# Substitutions in an antibody Fv against Vitis vinifera alanine--tRNA ligase

The target is alanine--tRNA ligase from Vitis vinifera, possibly a single domain of it.

Target sequence: MDWSPTKLLYYDHMFLLQSSATLLSFFKGDDGRRALILDSTIFHPQGGGQPSDTGFIAISESDIKFIVQDVRSKDGVVFHYGFIENSNEELESKLEKGKEVSLHVDESRRKLNSRYRMASI

Starting Fv, with heavy (HC) and light (LC) chains each numbered sequentially: VH: QVQLVQSGSELKKPGASVKVSCKASGYTLTLNPMNWVRQAPGQGLEWMGWINTYTGKPTYAQGFTGRFVFSLDTSVSTAYLQISSLKAEDTAVYYCARLGVRITVPGRNYISLDVWGQGTTVTVSS VL: DIQMTQSPSTLSASVGDRVTITCRASQSIYDELAWYQQKPGKAPKLLIYKADTLQSGVPSRFSGSGSGTEFTLTISSLQPDDFATYYCQQLYSLPLTFGQGTKLEIK

This is the structural model for those sequences.
Amino acid sequence: MDWSPTKLLYYDHMFLLQSSATLLSFFKGDDGRRALILDSTIFHPQGGGQPSDTGFIAISESDIKFIVQDVRSKDGVVFHYGFIENSNEELESKLEKGKEVSLHVDESRRKLNSRYRMASI
Amino acid sequence: QVQLVQSGSELKKPGASVKVSCKASGYTLTLNPMNWVRQAPGQGLEWMGWINTYTGKPTYAQGFTGRFVFSLDTSVSTAYLQISSLKAEDTAVYYCARLGVRITVPGRNYISLDVWGQGTTVTVSS
Amino acid sequence: DIQMTQSPSTLSASVGDRVTITCRASQSIYDELAWYQQKPGKAPKLLIYKADTLQSGVPSRFSGSGSGTEFTLTISSLQPDDFATYYCQQLYSLPLTFGQGTKLEIK
């Protein structure tokens, strides 16, 4: 699996809770969790003793909403783990590379994580 | 073609209300925060705040936390600014503007007000 | 709140002149600055973002520079279409404040 590095928008603007991106991949990981890879993200991954951001990713021009439960980074690629709300096989087939998506970060979780990040500097 | 089209000019009396519309086309409204910017006659630009266009949650600059309400109707790709209990000092041009997020070389990110509506003049006089 | 102060408030210049407009932030905003052009009766138009990057479709005679608290917009050879009011805006922290504007007039 050879993915381009995810652009890390969360480092520049902590107040930014809404953004857009392009879907690069949707897949089922080895642990059974569903995952999204995007060309950019405002979700902060788990790291430095802090839990990840949570929220959701909505697929443009559809009712599909991917609930983000955990975010991990490996080799510059950010994996958004979670599940599709009210999932079925038809909905999963609509998660194609090149789809435009919107990113929505939980504000209260973000505020808590940003406090920990500033304190650890 | 990305475009924001606002409703027409309004002439109001003090104490009335006004609702300005901002219709998005050429992109999906729910992808970007929508900003509102005020320009009183002969004055500069003043950021009023923005609305999360997916959740409908507004953020207001101080000074705009009372009579000013941001809202949405996503079924018609439209954002709204409502001003209640109008005062003479509310006379201004009101702009909607999209918050753009762009990736620059190498690993730099930016935000800006990249697309603007044409403006709506609200005139409040007795 | 971060205050943005532009200078001069009004600038008179002739076609062909090199002009420089400055913008000062009350605290460091790193490079989180945009420049807008506004003609009478028209909406503002984005010229420059991230202090020094031209928006697509903006003529190359426009340039931006600066970081921290001091920023400049330069027009290398003024054209008739460039007589307008120019605003800077910081995008580092909420509220996303504008400068008061610089009116560029025909001399």

All structures, and all gains, losses and ties in binding, are computed estimates rather than measurements.

Trial 1. The substitutions are HC Y54R/LC Y92G. HC Y54, in CDR-H2, rests against target F56, A58 and H104, while LC Y92, in CDR-L3, only grazes target F15. Following this pair, the Fv is predicted to bind more weakly, and the starting design remains the incumbent. The arginine keeps F56 and H104 but loses A58, and the glycine stays marginal, though CDR-H3 picks up target L16, T41 and V78. A flexible, charged chain may cover this partly aromatic patch less well than a ring does.

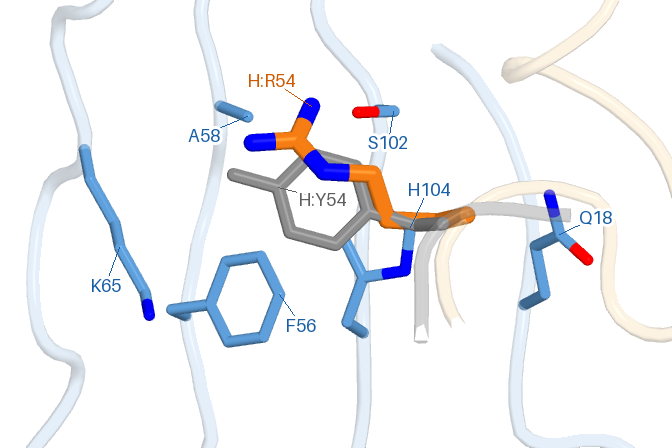
HC Y54R near target F56, A58 and H104, with the old side chain gray, the new one orange and target residues blue. The close-ups each come from a single predicted structure, whose polar contacts are dashed; only those that persist from model to model count as bonds in the text.

Trial 2. In HC P33S/LC L94W, the CDR-H1 proline lies against target Q18 and the CDR-L3 leucine against target F15. When it comes to this pair, predicted binding gets much worse. The serine makes a backbone hydrogen bond with Q18 and the tryptophan still meets F15, but HC N52 loses Q18. Either a looser CDR-H1 or the bulky indole could be responsible.

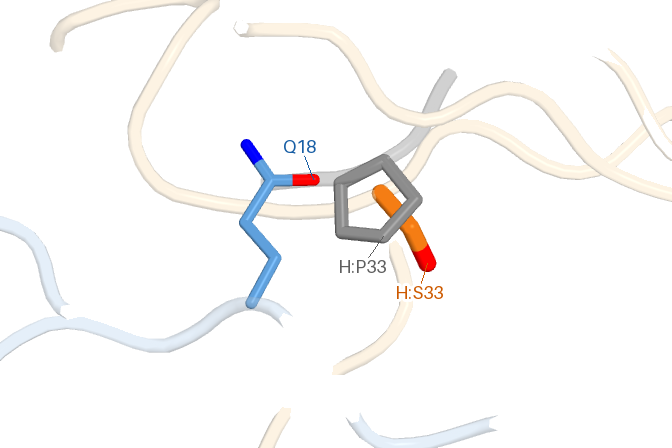
HC P33S beside target Q18.

Trial 3. HC Y110F/LC Y92L replaces tyrosines that merely brush target H13 and F15, respectively. In this variant, predicted recognition of the target is about equal to the incumbent's, and neither substitution is kept. Both new residues remain peripheral, which suggests that neither tyrosine hydroxyl contributes much.

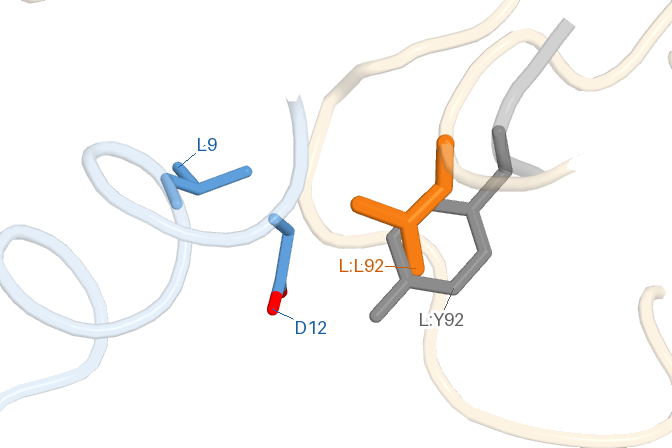
LC Y92L with target L9 and D12.

Trial 4. HC Y54R/LC L94W removes the ring lying on target F56, A58 and H104 and enlarges the residue on target F15. Against the target, this variant is predicted to perform far worse than the incumbent. No reliable pose emerges, so its contacts cannot be read. LC L94W is common to this large loss and that of trial 2, which casts suspicion on tryptophan there without isolating it.

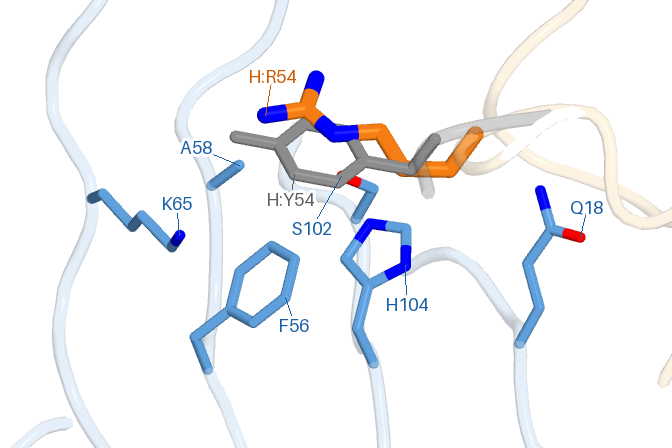
HC Y54R with target Q18, F56, A58 and H104.

Trial 5. HC Y54L/LC Y92S revisits the tyrosine on the target's F56 patch and the one at the edge of target F15. After these substitutions, the Fv shows a predicted loss in affinity. The leucine touches target Q18, F56, S102 and H104 but not A58, and the serine stays marginal. Both replacements for HC Y54 give up the ring and A58, so aromatic coverage plausibly matters, although LC 92 also changes in trials 1 and 5.

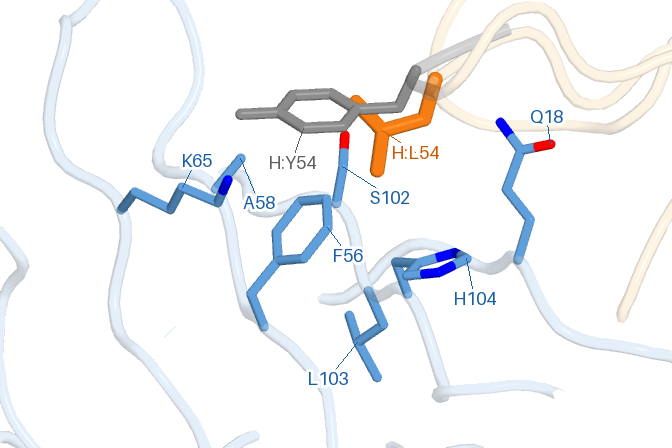
HC Y54L among target Q18, F56, S102 and H104.

Trial 6. HC P106R/LC Y92P alters a CDR-H3 proline with no stable contact and the tyrosine skirting target F15. If we introduce both, the model shows tighter binding, and this becomes the incumbent. The new residues make only glancing contact, the arginine with target D75 and the proline with target D12 and F15. The pose moves, bringing HC V101 onto target L16 and S19 and HC I103 onto target H13, while HC I111 leaves F15 and LC E32 leaves H13. The benefit may come from reshaped loops that seat CDR-H3 better.

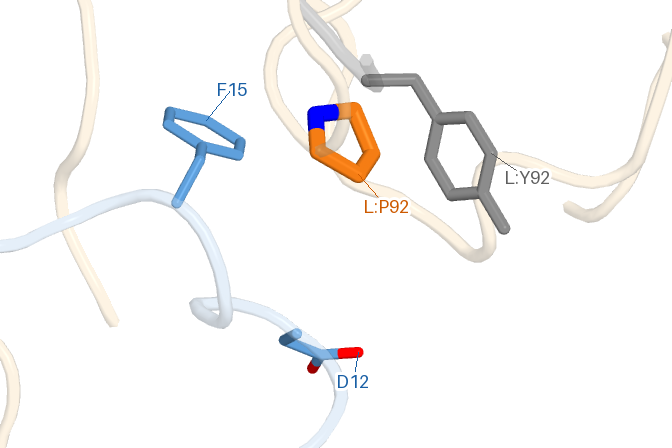
LC Y92P near target D12 and F15.

Trial 7. HC G100W/V105T changes CDR-H3, where the glycine has no lasting contact and the valine sits against target P5 and G76. Following this pair, the Fv is predicted to bind more strongly, and both are carried forward. The threonine hydrogen-bonds to the backbone of G76, makes a backbone hydrogen bond with target T6 and lies against target V78. The tryptophan only skims target S20. In CDR-H1, HC T28 and N32 gain hydrogen bonds to target S60 and S20, while LC Y30 loses target Y11. Threonine probably suits the exposed loop backbone by adding a hydroxyl to valine's shape, though the tryptophan may share the credit.

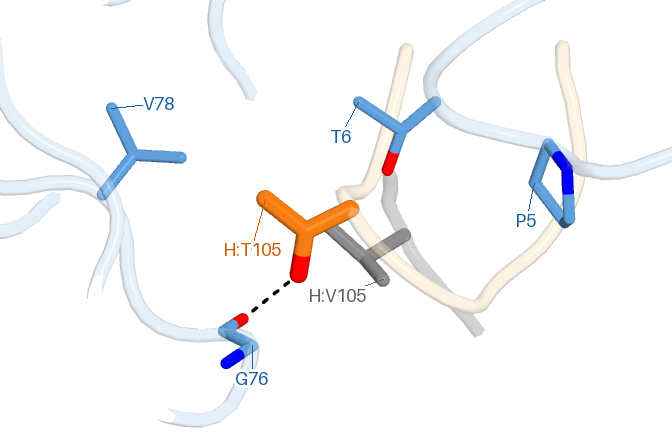
HC V105T with target P5, T6, G76 and V78.

Trial 8. In HC R102A/I103Y, the CDR-H3 arginine forms a salt bridge with target D39, hydrogen-bonds to target S20 and rests on target A21 and S40. The isoleucine touches target L9 and H13 and makes backbone hydrogen bonds with target S40 and T41. With this pair, predicted binding gets much worse. The alanine holds no stable contact, and the tyrosine lies against target K7 instead. HC V101 loses target L16 and HC T105 its bond to target G76, suggesting that the loop has lost its anchorage.

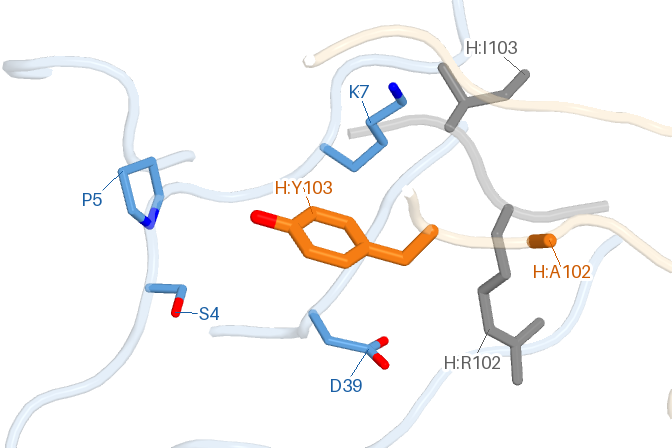
HC R102A/I103Y with target S4, P5, K7 and D39, the old binder superposed on the new pose.

Trial 9. HC R102F/G107L replaces the arginine bound to target D39 and S20, along with a CDR-H3 glycine that has no regular partner. In this variant, predicted recognition is far poorer than in the incumbent. The phenylalanine finds no stable contact, while the leucine reaches target V78. The pose changes, putting HC W50 and I111 on target F15 but breaking the CDR-H1 hydrogen bonds gained in trial 7. Bulk seems to be no replacement for arginine's charge and hydrogen bond donors.

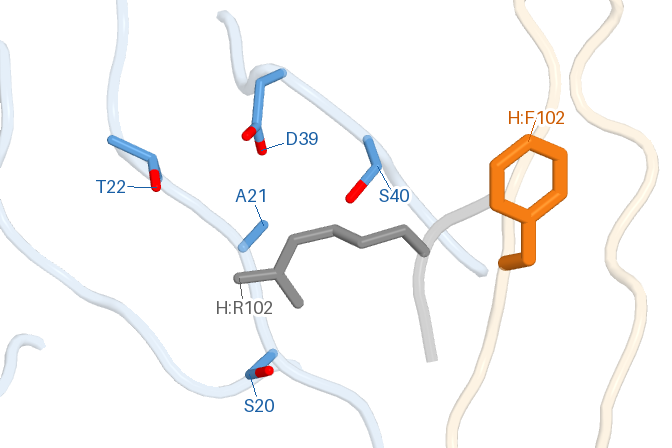
HC R102F with target S20, A21, D39 and S40.

Trial 10. HC R102L/N109R changes the partner of target D39 and a CDR-H3 asparagine resting on target H13. Against the target, this variant is predicted to perform far worse than the incumbent. The leucine retains only target S40, and the new arginine just brushes target L8 and H13. In the altered pose HC I103 gains target I42, but LC E32 loses a hydrogen bond to H13 that the incumbent has regained. An arginine elsewhere in the loop apparently cannot make up for the salt bridge.

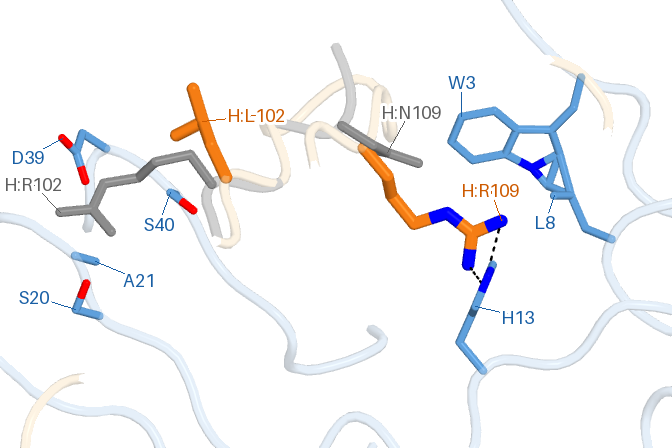
HC R102L/N109R with target L8, H13, S20, D39 and S40.

Trial 11. HC L99K/R106M involves a CDR-H3 leucine at the fringe of target L16 and an arginine with no stable contact in the incumbent. After these substitutions, the Fv shows a predicted loss in affinity. The lysine remains at the fringe of L16 and the methionine grazes target T6. The contacts do not explain the loss, though a charge at the base of the loop could be costly.

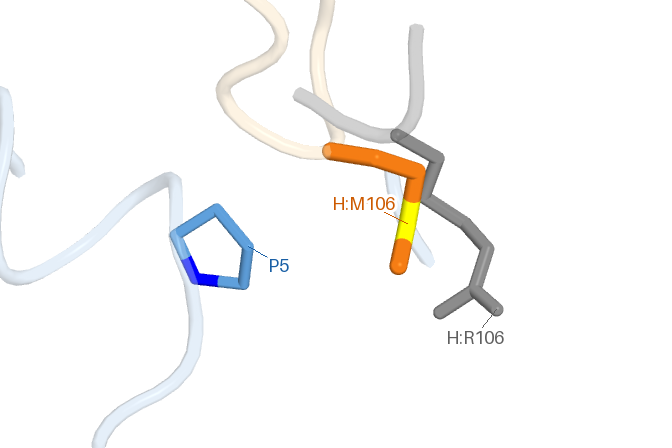
HC R106M near target P5.

Trial 12. In HC I103L/LC L94V, the isoleucine touches target L9 and H13 and bonds through backbone to target S40 and T41, while the leucine sits on target F15. If we introduce both, predicted binding holds about steady, and the incumbent stays. HC L103 keeps the backbone bonds and moves its side chain to target I42, and the valine still meets F15. Both sites appear to accept modest aliphatic swaps.

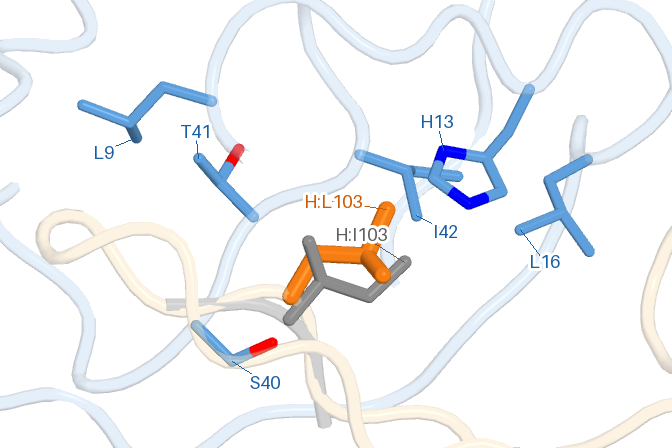
HC I103L among target L9, H13, S40, T41 and I42.

Trial 13. HC R102P/N109K again replaces the arginine on target D39 and the asparagine on target H13. Following this pair, the Fv is predicted to bind much more weakly. The proline has no lasting contact and the lysine lies against target I42. The pose shifts, with HC W50 and I111 meeting target F15 and HC I103 losing its backbone bonds to target S40 and T41. Besides removing the charge, proline may distort the neighboring backbone.

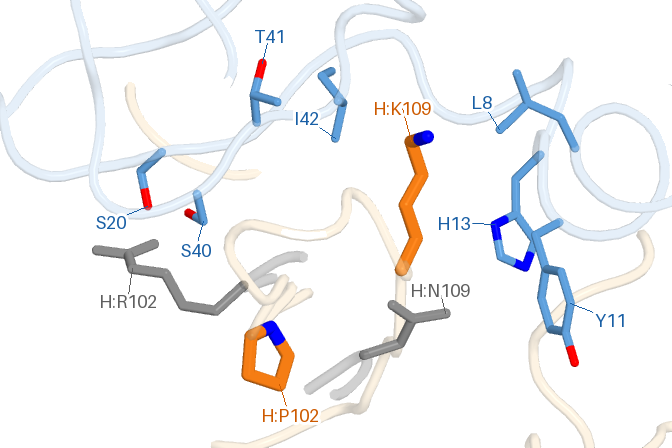
HC R102P/N109K with target H13, S20, S40, T41 and I42.

Trial 14. HC T104L/LC E32P changes a CDR-H3 threonine that skims target D39 and a CDR-L1 glutamate that hydrogen-bonds to target H13 but sits near the negative charge of target D12. With this pair, predicted binding gets better, and the variant becomes the incumbent. The leucine only grazes D39 and target S40, and the proline has no stable contact. However, LC Y30 now lies against target P5 and L9 and makes a backbone hydrogen bond with D12. Relief of charge repulsion and a reshaped CDR-L1 are plausible causes, but the leucine's share is unknown.

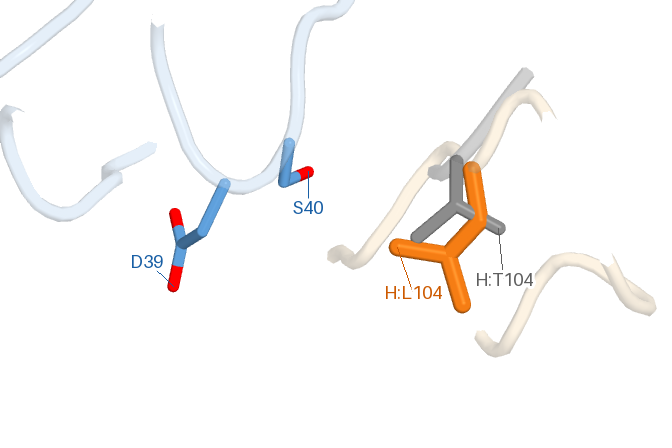
HC T104L beside target D39 and S40.

Trial 15. LC I29V/D31G shortens CDR-L1 residues on either side of LC Y30. The isoleucine brushes target L8 and D12, and the aspartate hydrogen-bonds to target H13. In this variant, predicted recognition is poorer than in the incumbent. The valine holds no stable contact, the glycine only grazes D12, and Y30 loses the contacts gained in trial 14. The H13 bond and the support of these neighbors probably help keep the tyrosine in place.

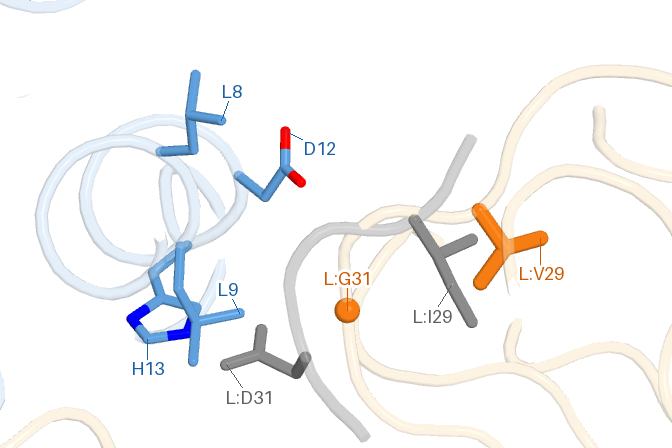
LC I29V/D31G with target L8, L9, D12 and H13.

Trial 16. HC P33V/N52D replaces residues in CDR-H1 and CDR-H2 that both rest on target Q18. Against the target, this variant is predicted to perform worse than the incumbent. Both new residues still touch Q18, but HC T105 no longer lies against target G76, and LC Y30 and S93 lose contacts with target D12. The local contacts leave this unexplained, although the lost proline or added charge could subtly alter how the Fv sits.

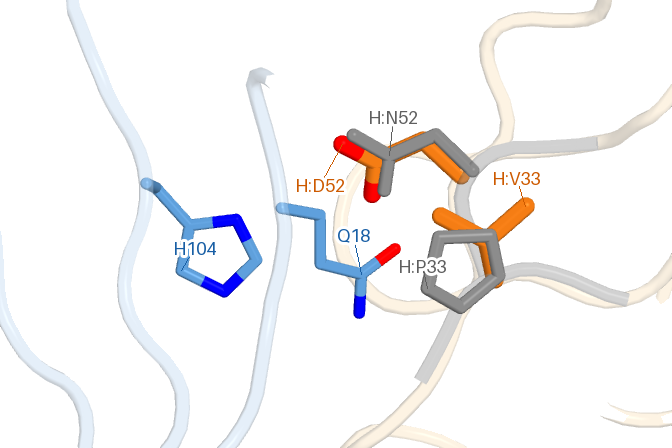
HC P33V/N52D near target Q18 and H104.

Trial 17. In HC R102V/LC P92S, the arginine pairs with target D39 and rests on target S40, and the proline now lies against target H13 and L16. After these substitutions, the Fv shows a large predicted loss in affinity. The valine only skims S40, and the serine only skims target D12 and F15. The pose moves, creating other contacts with F15 and H13 but pulling LC Y30 off target P5, L8 and D12. The missing salt bridge is again a likely cause, perhaps compounded by a more flexible CDR-L3.

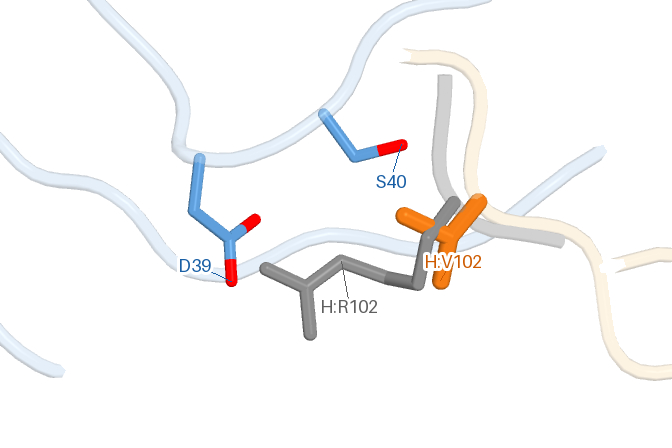
HC R102V beside target D39 and S40.

The best design overall is that of trial 14, carrying HC G100W/T104L/V105T/P106R and LC E32P/Y92P. It is predicted to bind far better than the starting Fv, with a confidently modelled interface.

Final sequence: VH: QVQLVQSGSELKKPGASVKVSCKASGYTLTLNPMNWVRQAPGQGLEWMGWINTYTGKPTYAQGFTGRFVFSLDTSVSTAYLQISSLKAEDTAVYYCARLWVRILTRGRNYISLDVWGQGTTVTVSS VL: DIQMTQSPSTLSASVGDRVTITCRASQSIYDPLAWYQQKPGKAPKLLIYKADTLQSGVPSRFSGSGSGTEFTLTISSLQPDDFATYYCQQLPSLPLTFGQGTKLEIK

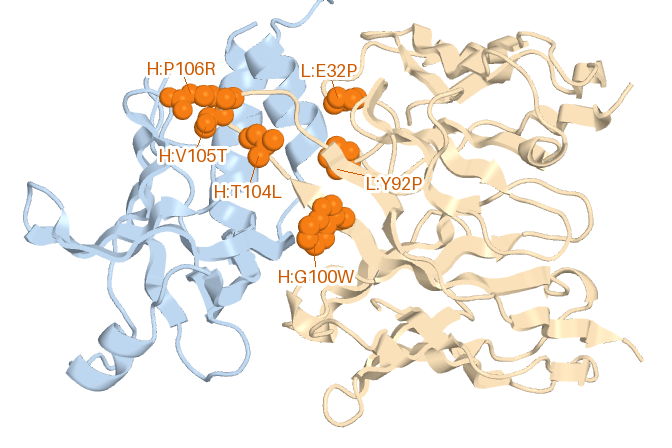
The final complex, with the target pale blue, the binder pale orange and side chains that differ from the start as orange spheres.

The predictions most clearly favor arginine at HC 102, opposite target D39. Every variant lacking it fares far worse, although each also carries another substitution. Next to it, they favor isoleucine or leucine at HC 103, with backbone bonds to target S40 and T41. Threonine at HC 105 and arginine at HC 106 supply hydrogen bonds to the backbone of target G76 and D75 in the final model.

Around target Q18, they favor keeping HC P33 and N52, with the hydrogen bonds of HC T30 and T53. The target's F56, A58 and H104 patch appears to want the ring of HC Y54, and HC K57 retains its salt bridge with target E107. On the light chain, they favor Y30 against target P5, L8 and L9, D31 bonded to target H13, prolines at 32 and 92, and leucine or valine at 94 against target F15.

They disfavor uncharged residues at HC 102, arginine or leucine at HC 54, tryptophan at LC 94 and trimming the neighbors of LC Y30. Glutamate at LC 32, close to target D12, is probably also best avoided. Because substitutions always come in pairs, each of these preferences remains an inference.